A helical minibinder against a fungal HPt domain

The site posed a problem of mixed chemistry: a binder had to cover exposed hydrophobic side chains on several helices while accommodating the acidic and basic groups around them. The target was an HPt domain-containing protein from Filobasidiaceae.

Target sequence: MASPSSSPVKAPAPLASPTKSDKSAAKEKKEVPRDPAGIIDMEILGQVFEMDELDDEDEDGEGGGHEFSKGIVWNYFDQANQTFEEMKEALNSKDLPKLSSLGHFLKGSSAALGVSKVKDSCEKMQHYGNKRDEEAGTNLSEEEALQRIQDLLREVEEDYEEAAEWLKRYYREKEEE

The starting minibinder had 69 residues and faced the site with two helices.

Starting sequence: SDDEVEELMLYFLGFFLEFVQAVYAPALERARERGDKRAERRVRKQRRLGWLIYYELQRAFREWKRRRQ

Computed backbone of the complex, before any changes:
């Protein structure tokens, strides 16, 4: 004897899924290389990734293995952006000691994440803020130090943006896996 | 002065994070060379705790700066 136990619920409502339809999405094709060479020191950043496997307590452990490092990286984005603004303000007020301390601060966090170009530039800024050129082994006038920091800040922001875009793409792709 | 305290905190935060990264790397490498997975996990937990402490110091510093205004 057959067991007809079909209880079909009629819910075939094919509502059109809203698709993202905006032209600004096409701008994401900006070319940041997938290869981190020259952008991120993966030996250093990999150490941060290794800490991800220790914690998966949240109810939504989706993607579970990237949340701790992502938190670190997004905190770095927030702090770097704030620090750049403080550096611009200190430059406008010619506050070399402040520029040195800000450089040292951002150097530490950049080094810890393998953002090596930013780390190297922040180290230079730290020394220029002390009116020293450590590569040449010479002292700098106040005007000379300020000029070098002004030029360096432009370069640092560009290098930072390159690294930040690489990291954002990295986590975006991890979330799509 | 408050400006001097701010400079000291900026230097301290930079040094603290360098310390967190540098202190545990040799211990982690040694644990891996010996195949000691228990020690490896312990070092990773300690390094993770160091990062969490760093964030709390950052948060306290931000609050101190906000109150100065």

All structures and changes in binding were computed, and none was checked by experiment. Each trial made one or more swaps in the template, meaning the best design up to that point.

Trial 1 made the swap Y11P in the first helix, where binder Tyr11 had rested against target His104 and formed a backbone hydrogen bond with it. Predicted binding was stronger, and this design became the template. Pro11 packed against target Ser101 and His104, while the distant binder Arg62 gained bonds to target Gln79 and Glu86. Proline usually strains a helix, but its compact ring may have allowed a better fit here.

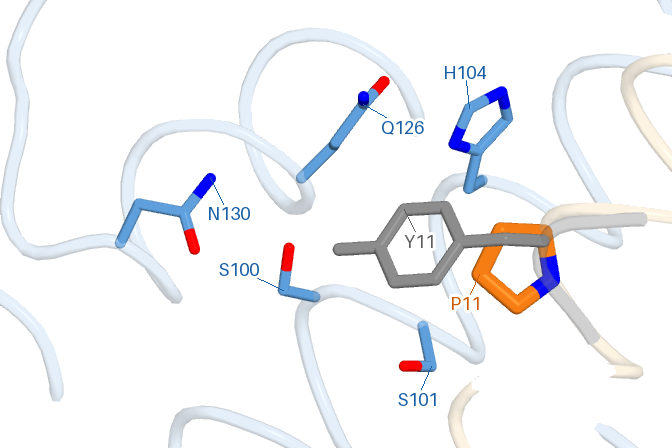
Y11P near target Ser101 and His104, with the old side chain in gray, the new one in orange and target residues in blue. In every panel, a dashed line is a polar contact in that particular model; only those that persist from model to model count as bonds in the text.

Trial 2 combined R48M+Q58S in the second helix. Binder Arg48 had lain across target Met51, Leu54 and Phe68, hydrogen-bonded to the Met51 backbone and formed a salt bridge with Asp55. Binder Gln58 had bonded to target Asn75 and touched Gln79. The design was much less likely to bind, by the model. Met48 kept only the packing on Met51 and Phe68, and Ser58 only the bond to Asn75. Removing a positive charge beside an acid probably contributed, although the swaps were not separated.

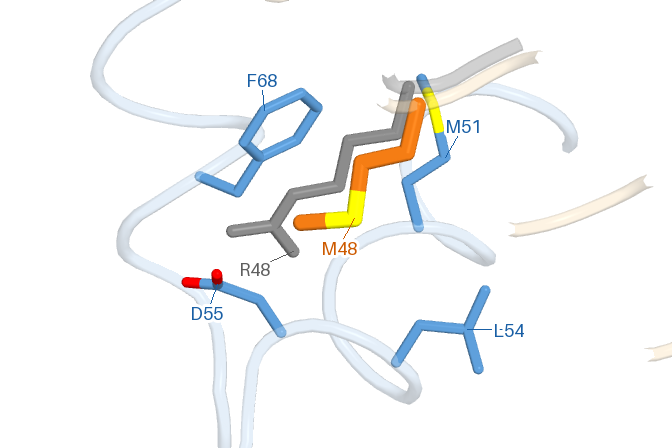
R48M beside target Met51, Leu54, Asp55 and Phe68.

Trial 3 was K45Y+R62W. Binder Lys45 had packed on target Leu54, and binder Arg62 had reached target Gln79, Gln82 and Glu86. The pair was predicted to impair binding severely. Tyr45 still met Leu54, and Trp62 lay against target Gln82, Glu86 and Phe105 without arginine's hydrogen bond or salt bridge. A bulky ring may have suited this polar patch poorly, and both swaps also removed positive charge near target acids.

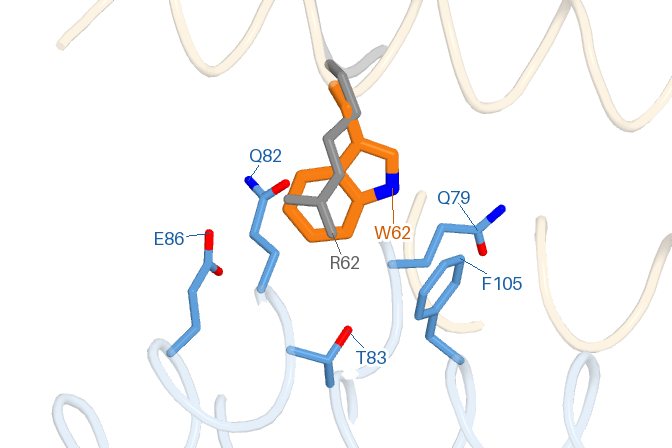
R62W among target Gln79, Gln82, Glu86 and Phe105.

Trial 4 tested R48V alone, replacing the binder arginine that spanned target Met51, Leu54, Asp55 and Phe68. Predicted binding was weaker. Val48 touched Met51 and Phe68 but lost Leu54, the salt bridge and the backbone hydrogen bond. The position appeared to need both reach and a charged tip, and valine is also a poor helix former.

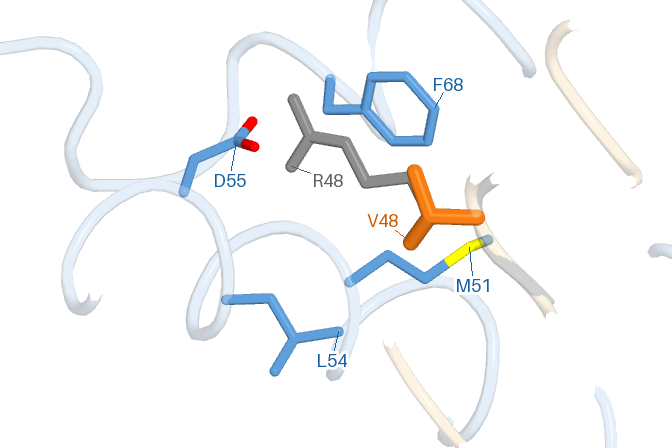
R48V with target Met51, Leu54, Asp55 and Phe68.

In trial 5, Y54I replaced binder Tyr54, which had only grazed target Phe105 and Ser109. The swap was predicted to be very harmful. Ile54 made no lasting contact with the target, and binder Arg44 and Arg47 lost some packing. Such faint original contacts did not explain the size of the effect; the tyrosine may have supported the binder's own shape.

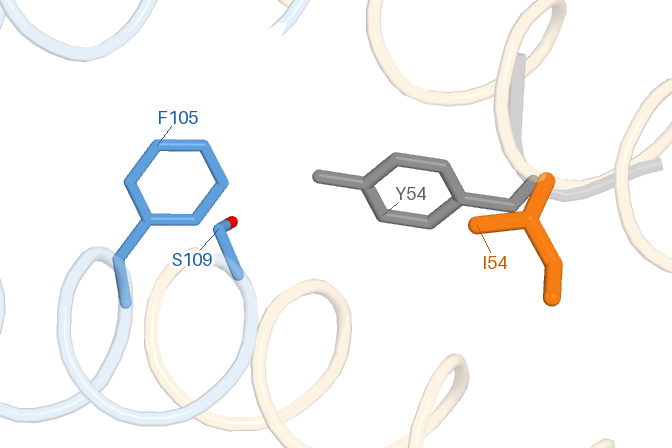
Y54I opposite target Phe105 and Ser109.

Trial 6 introduced D3R+R32K. Binder Asp3 had no stable partner on the target, while binder Arg32 formed a salt bridge with target Glu50. The design was more likely to bind, by the model, and became the template. Lys32 preserved that bridge, and Arg3 added one to target Asp95. Reversing a charge near this acid was a plausible source of the gain, though it was not tested alone.

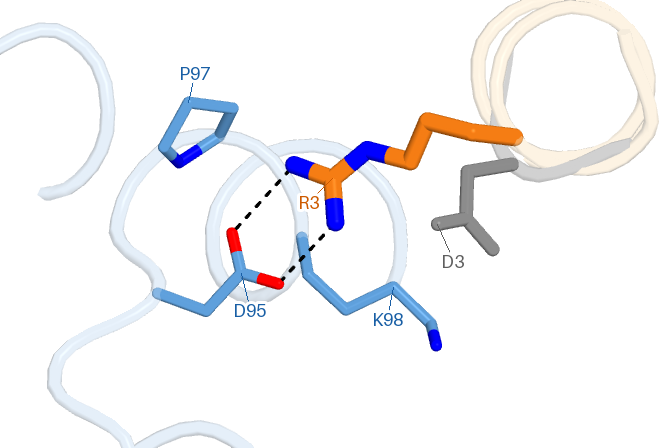
D3R near target Asp95, Pro97 and Lys98.

Trial 7 joined F15D+Y24T+R47K. Binder Phe15 had brushed target His104, binder Tyr24 had no steady target contact, and binder Arg47 had packed on and hydrogen-bonded to target Gln47. Together the swaps were predicted to improve binding, and all were carried forward. Asp15 packed on His104 and hydrogen-bonded to it, Thr24 stayed clear of the target, and Lys47 held Gln47 while adding packing on target Met51. Binder Tyr55 also gained bonds to the backbone of target Gly71 and Ile72. A polar partner may have suited the histidine better than a loosely placed ring, but no single swap could be credited.

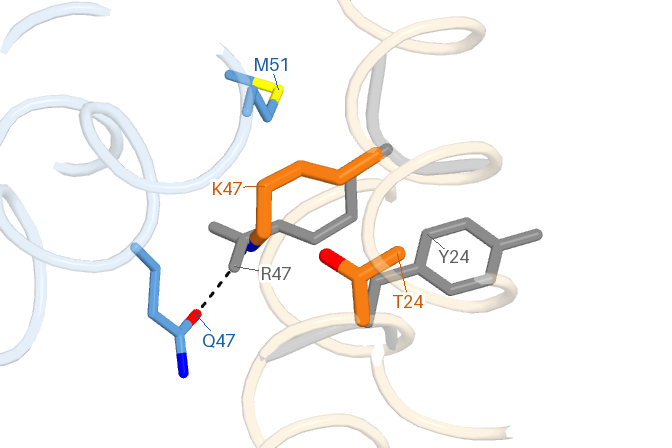
R47K and Y24T, shown with target Gln47 and Met51.

Trial 8 paired E7L+E18Q. Binder Glu7 had made only glancing contact with target Pro97 and Ser101, and binder Glu18 had bridged to target Lys107 and packed on Gly108. Predicted binding was essentially unchanged, so the template stood. Leu7 packed on target Pro97 and Lys98 and made a backbone hydrogen bond with Ser101, while Gln18 kept only Gly108. New packing may have offset the lost salt bridge, or neither mattered much.

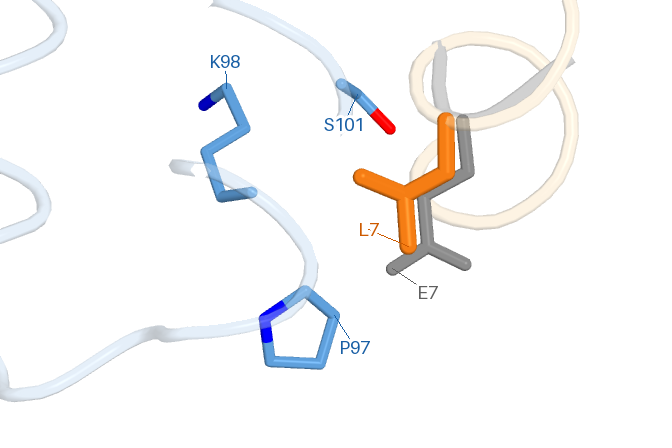
E7L next to target Pro97, Lys98 and Ser101.

Trial 9 made the swaps L10F+Y55L+R62Q. Binder Leu10 had sat against target Ser101, Leu102 and Phe105. Binder Tyr55 had bonded to the backbone of target Gly71 and Ile72 and packed on Ile72 and Asn75, and binder Arg62 had bonded to target Gln79 and Glu86. The set was predicted to be harmless but no improvement, and was not kept. Phe10 retained leucine's partners, Leu55 touched only Asn75, and Gln62 hydrogen-bonded to target Gln79 and Gln82. Neither the tyrosine's bonds nor the arginine's salt bridge seemed indispensable in this combination.

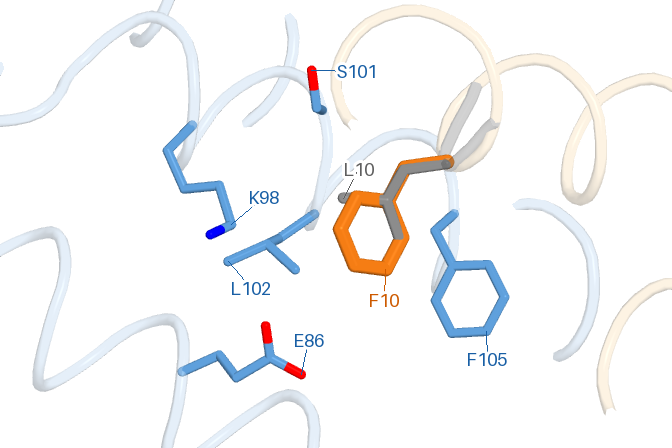
L10F facing target Ser101, Leu102 and Phe105.

Trial 10 applied L10P+L13A to two binder leucines that had shared target Phe105, with Leu10 also covering Ser101 and Leu102. This was expected to hurt binding badly. Pro10 retained only Phe105, Ala13 scarcely reached it, and binder Glu6 lost its salt bridge to target Lys98. Thinner cover over the aromatic ring was one likely cause, and helix distortion from consecutive prolines at binder positions 10 and 11 was another.

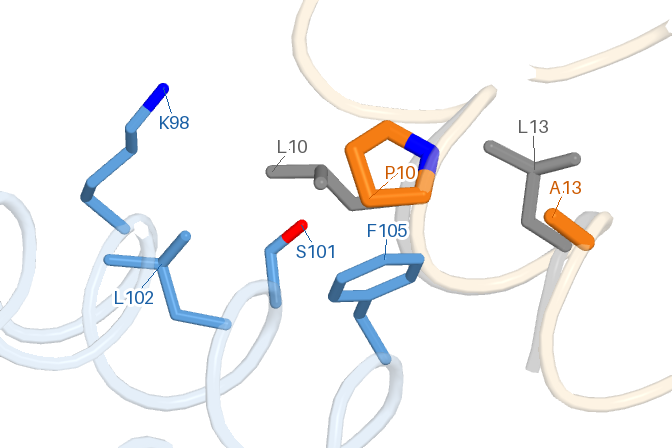
L10P and L13A with target Lys98, Ser101, Leu102 and Phe105.

Trial 11 was Q21L+W51Y+R62L. Binder Gln21 had skimmed target Ile44 and Ala112, binder Trp51 had nestled among target Met51, Phe68, Ile72, Ala112 and Leu113, and binder Arg62 had bonded to target Gln79 and Glu86. Binding came out weaker in the prediction. Leu21 found no steady partner, Tyr51 kept only Met51 and Ala112, and Leu62 traded polar bonds for packing on target Gln79, Gln82 and Phe105. The smaller ring probably underfilled the hydrophobic pocket, though the other swaps may have contributed.

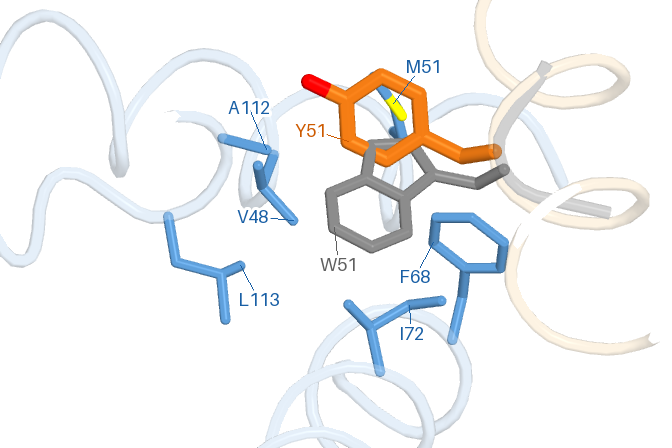
W51Y among target Met51, Phe68, Ile72, Ala112 and Leu113.

Trial 12 combined G14N+K32N+Y55H. Binder Gly14 had lightly touched target His104, Phe105 and Gly108, binder Lys32 had bridged to target Glu50, and binder Tyr55 had engaged target Gly71, Ile72 and Asn75. The model made this design far less likely to bind. Asn14 bonded to His104 and the Gly108 backbone, but binder Asp15 lost its hold on His104. Asn32 lost the salt bridge, and His55 packed on Ile72 and Asn75 but bonded only to the latter. Since leucine had been tolerated at position 55, crowding at position 14 or the lost charge seemed likelier causes.

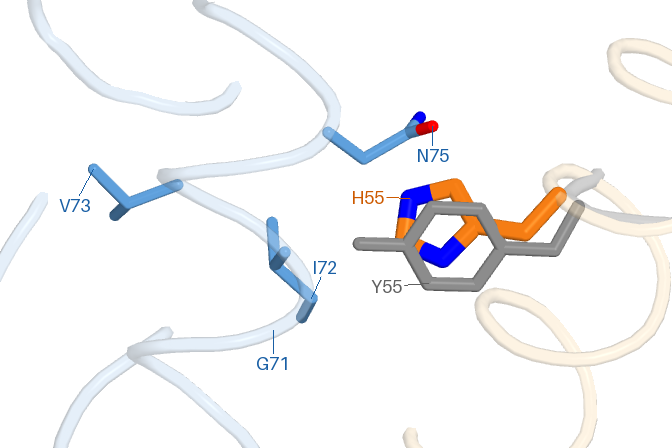
Y55H beside target Gly71, Ile72 and Asn75.

Trial 13 tried Q21S+R62Q, replacing binder Gln21, at the fringe of target Ile44 and Ala112, and binder Arg62, the partner of target Gln79 and Glu86. The swaps were expected neither to help nor to hurt, and the template remained. Ser21 just reached Ala112, and Gln62 again bonded to target Gln79 and Gln82. Both glutamine designs had held level while those with tryptophan or leucine had fallen, suggesting that polarity mattered more than charge at position 62.

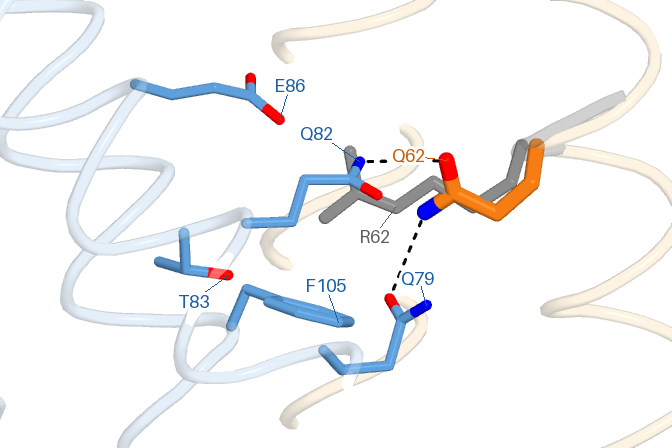
R62Q near target Gln79, Gln82 and Glu86.

Trial 14 made L10E+A25G+Q58L. Binder Leu10 had covered target Ser101, Leu102 and Phe105, binder Ala25 had grazed target Gln47, and binder Gln58 had met target Asn75 and Gln79. Predicted binding stayed about level, and the swaps were not adopted. Glu10 bonded to target Lys98 and Ser101 but lay near the like charge of Glu86. Gly25 made a backbone hydrogen bond with Gln47, and Leu58 packed on Gln79 and Phe105. Position 10 apparently did not have to be hydrophobic, perhaps because Leu58 now helped cover Phe105.

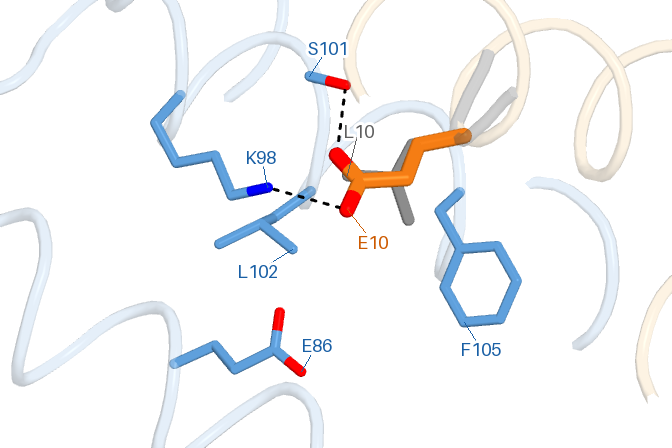
L10E among target Glu86, Lys98, Ser101 and Phe105.

Trial 15 brought together R44Y+R48K+Y54V. Binder Arg44 had bridged to target Glu50 and Glu53 and packed on Glu50 and Leu54. Binder Arg48 had spanned target Met51, Leu54, Asp55 and Phe68, and binder Tyr54 had brushed target Phe105 and Ser109. The combination was predicted to be harmful and was dropped. Lys48 reproduced arginine's contacts, Tyr44 packed more widely but formed no salt bridges, and Val54 lost touch with the target. The lost charge at position 44 or the lost ring at position 54 therefore seemed the likelier cause.

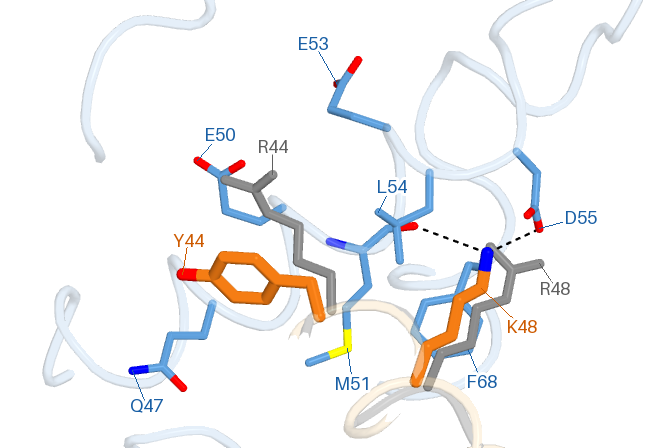
R48K and R44Y with target Glu50, Met51, Glu53, Leu54 and Asp55.

The best design overall came from trial 7 and carried D3R+Y11P+F15D+Y24T+R32K+R47K. Its predicted binding was much stronger than that of the start, and its interface was modelled with confidence.

Final sequence: SDREVEELMLPFLGDFLEFVQAVTAPALERAKERGDKRAERRVRKQKRLGWLIYYELQRAFREWKRRRQ

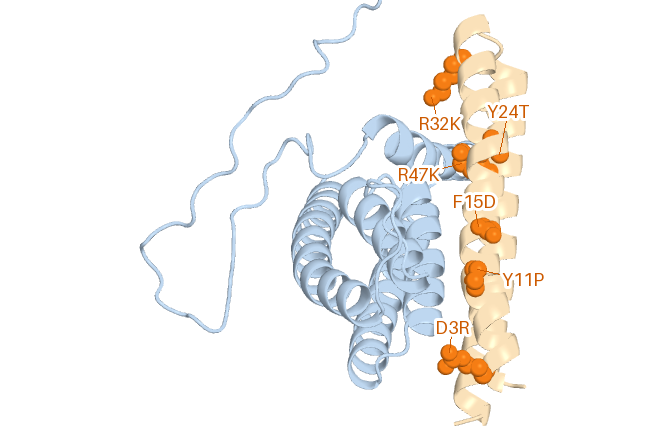
The whole final complex, with the target in pale blue, the binder in pale orange and side chains that differ from the start as orange spheres.

Against this target, the predictions favored a hydrophobic center bordered by complementary charges. Binder Trp51 filled the pocket around target Met51, Phe68 and Ile72, and binder Leu10 and Leu13 covered target Phe105. Long basic side chains at binder positions 32, 44 and 48 met target Glu50, Glu53 and Asp55, and another at position 3 met target Asp95. Near target His104, the favored design had compact residues at binder positions 11 and 14 and a hydrogen-bonding aspartate at 15. Binder position 62 fared best with arginine or glutamine, and position 54 with tyrosine despite its sparse contacts.

The predictions argued most directly against valine at binder position 48 and isoleucine at 54, each tested alone. On the weaker evidence of combined swaps, they also disfavored proline at 10, a smaller ring at 51, a larger residue at 14, hydrophobic groups at 62 and any loss of positive charge facing the target's acidic stretch from Glu50 to Asp55.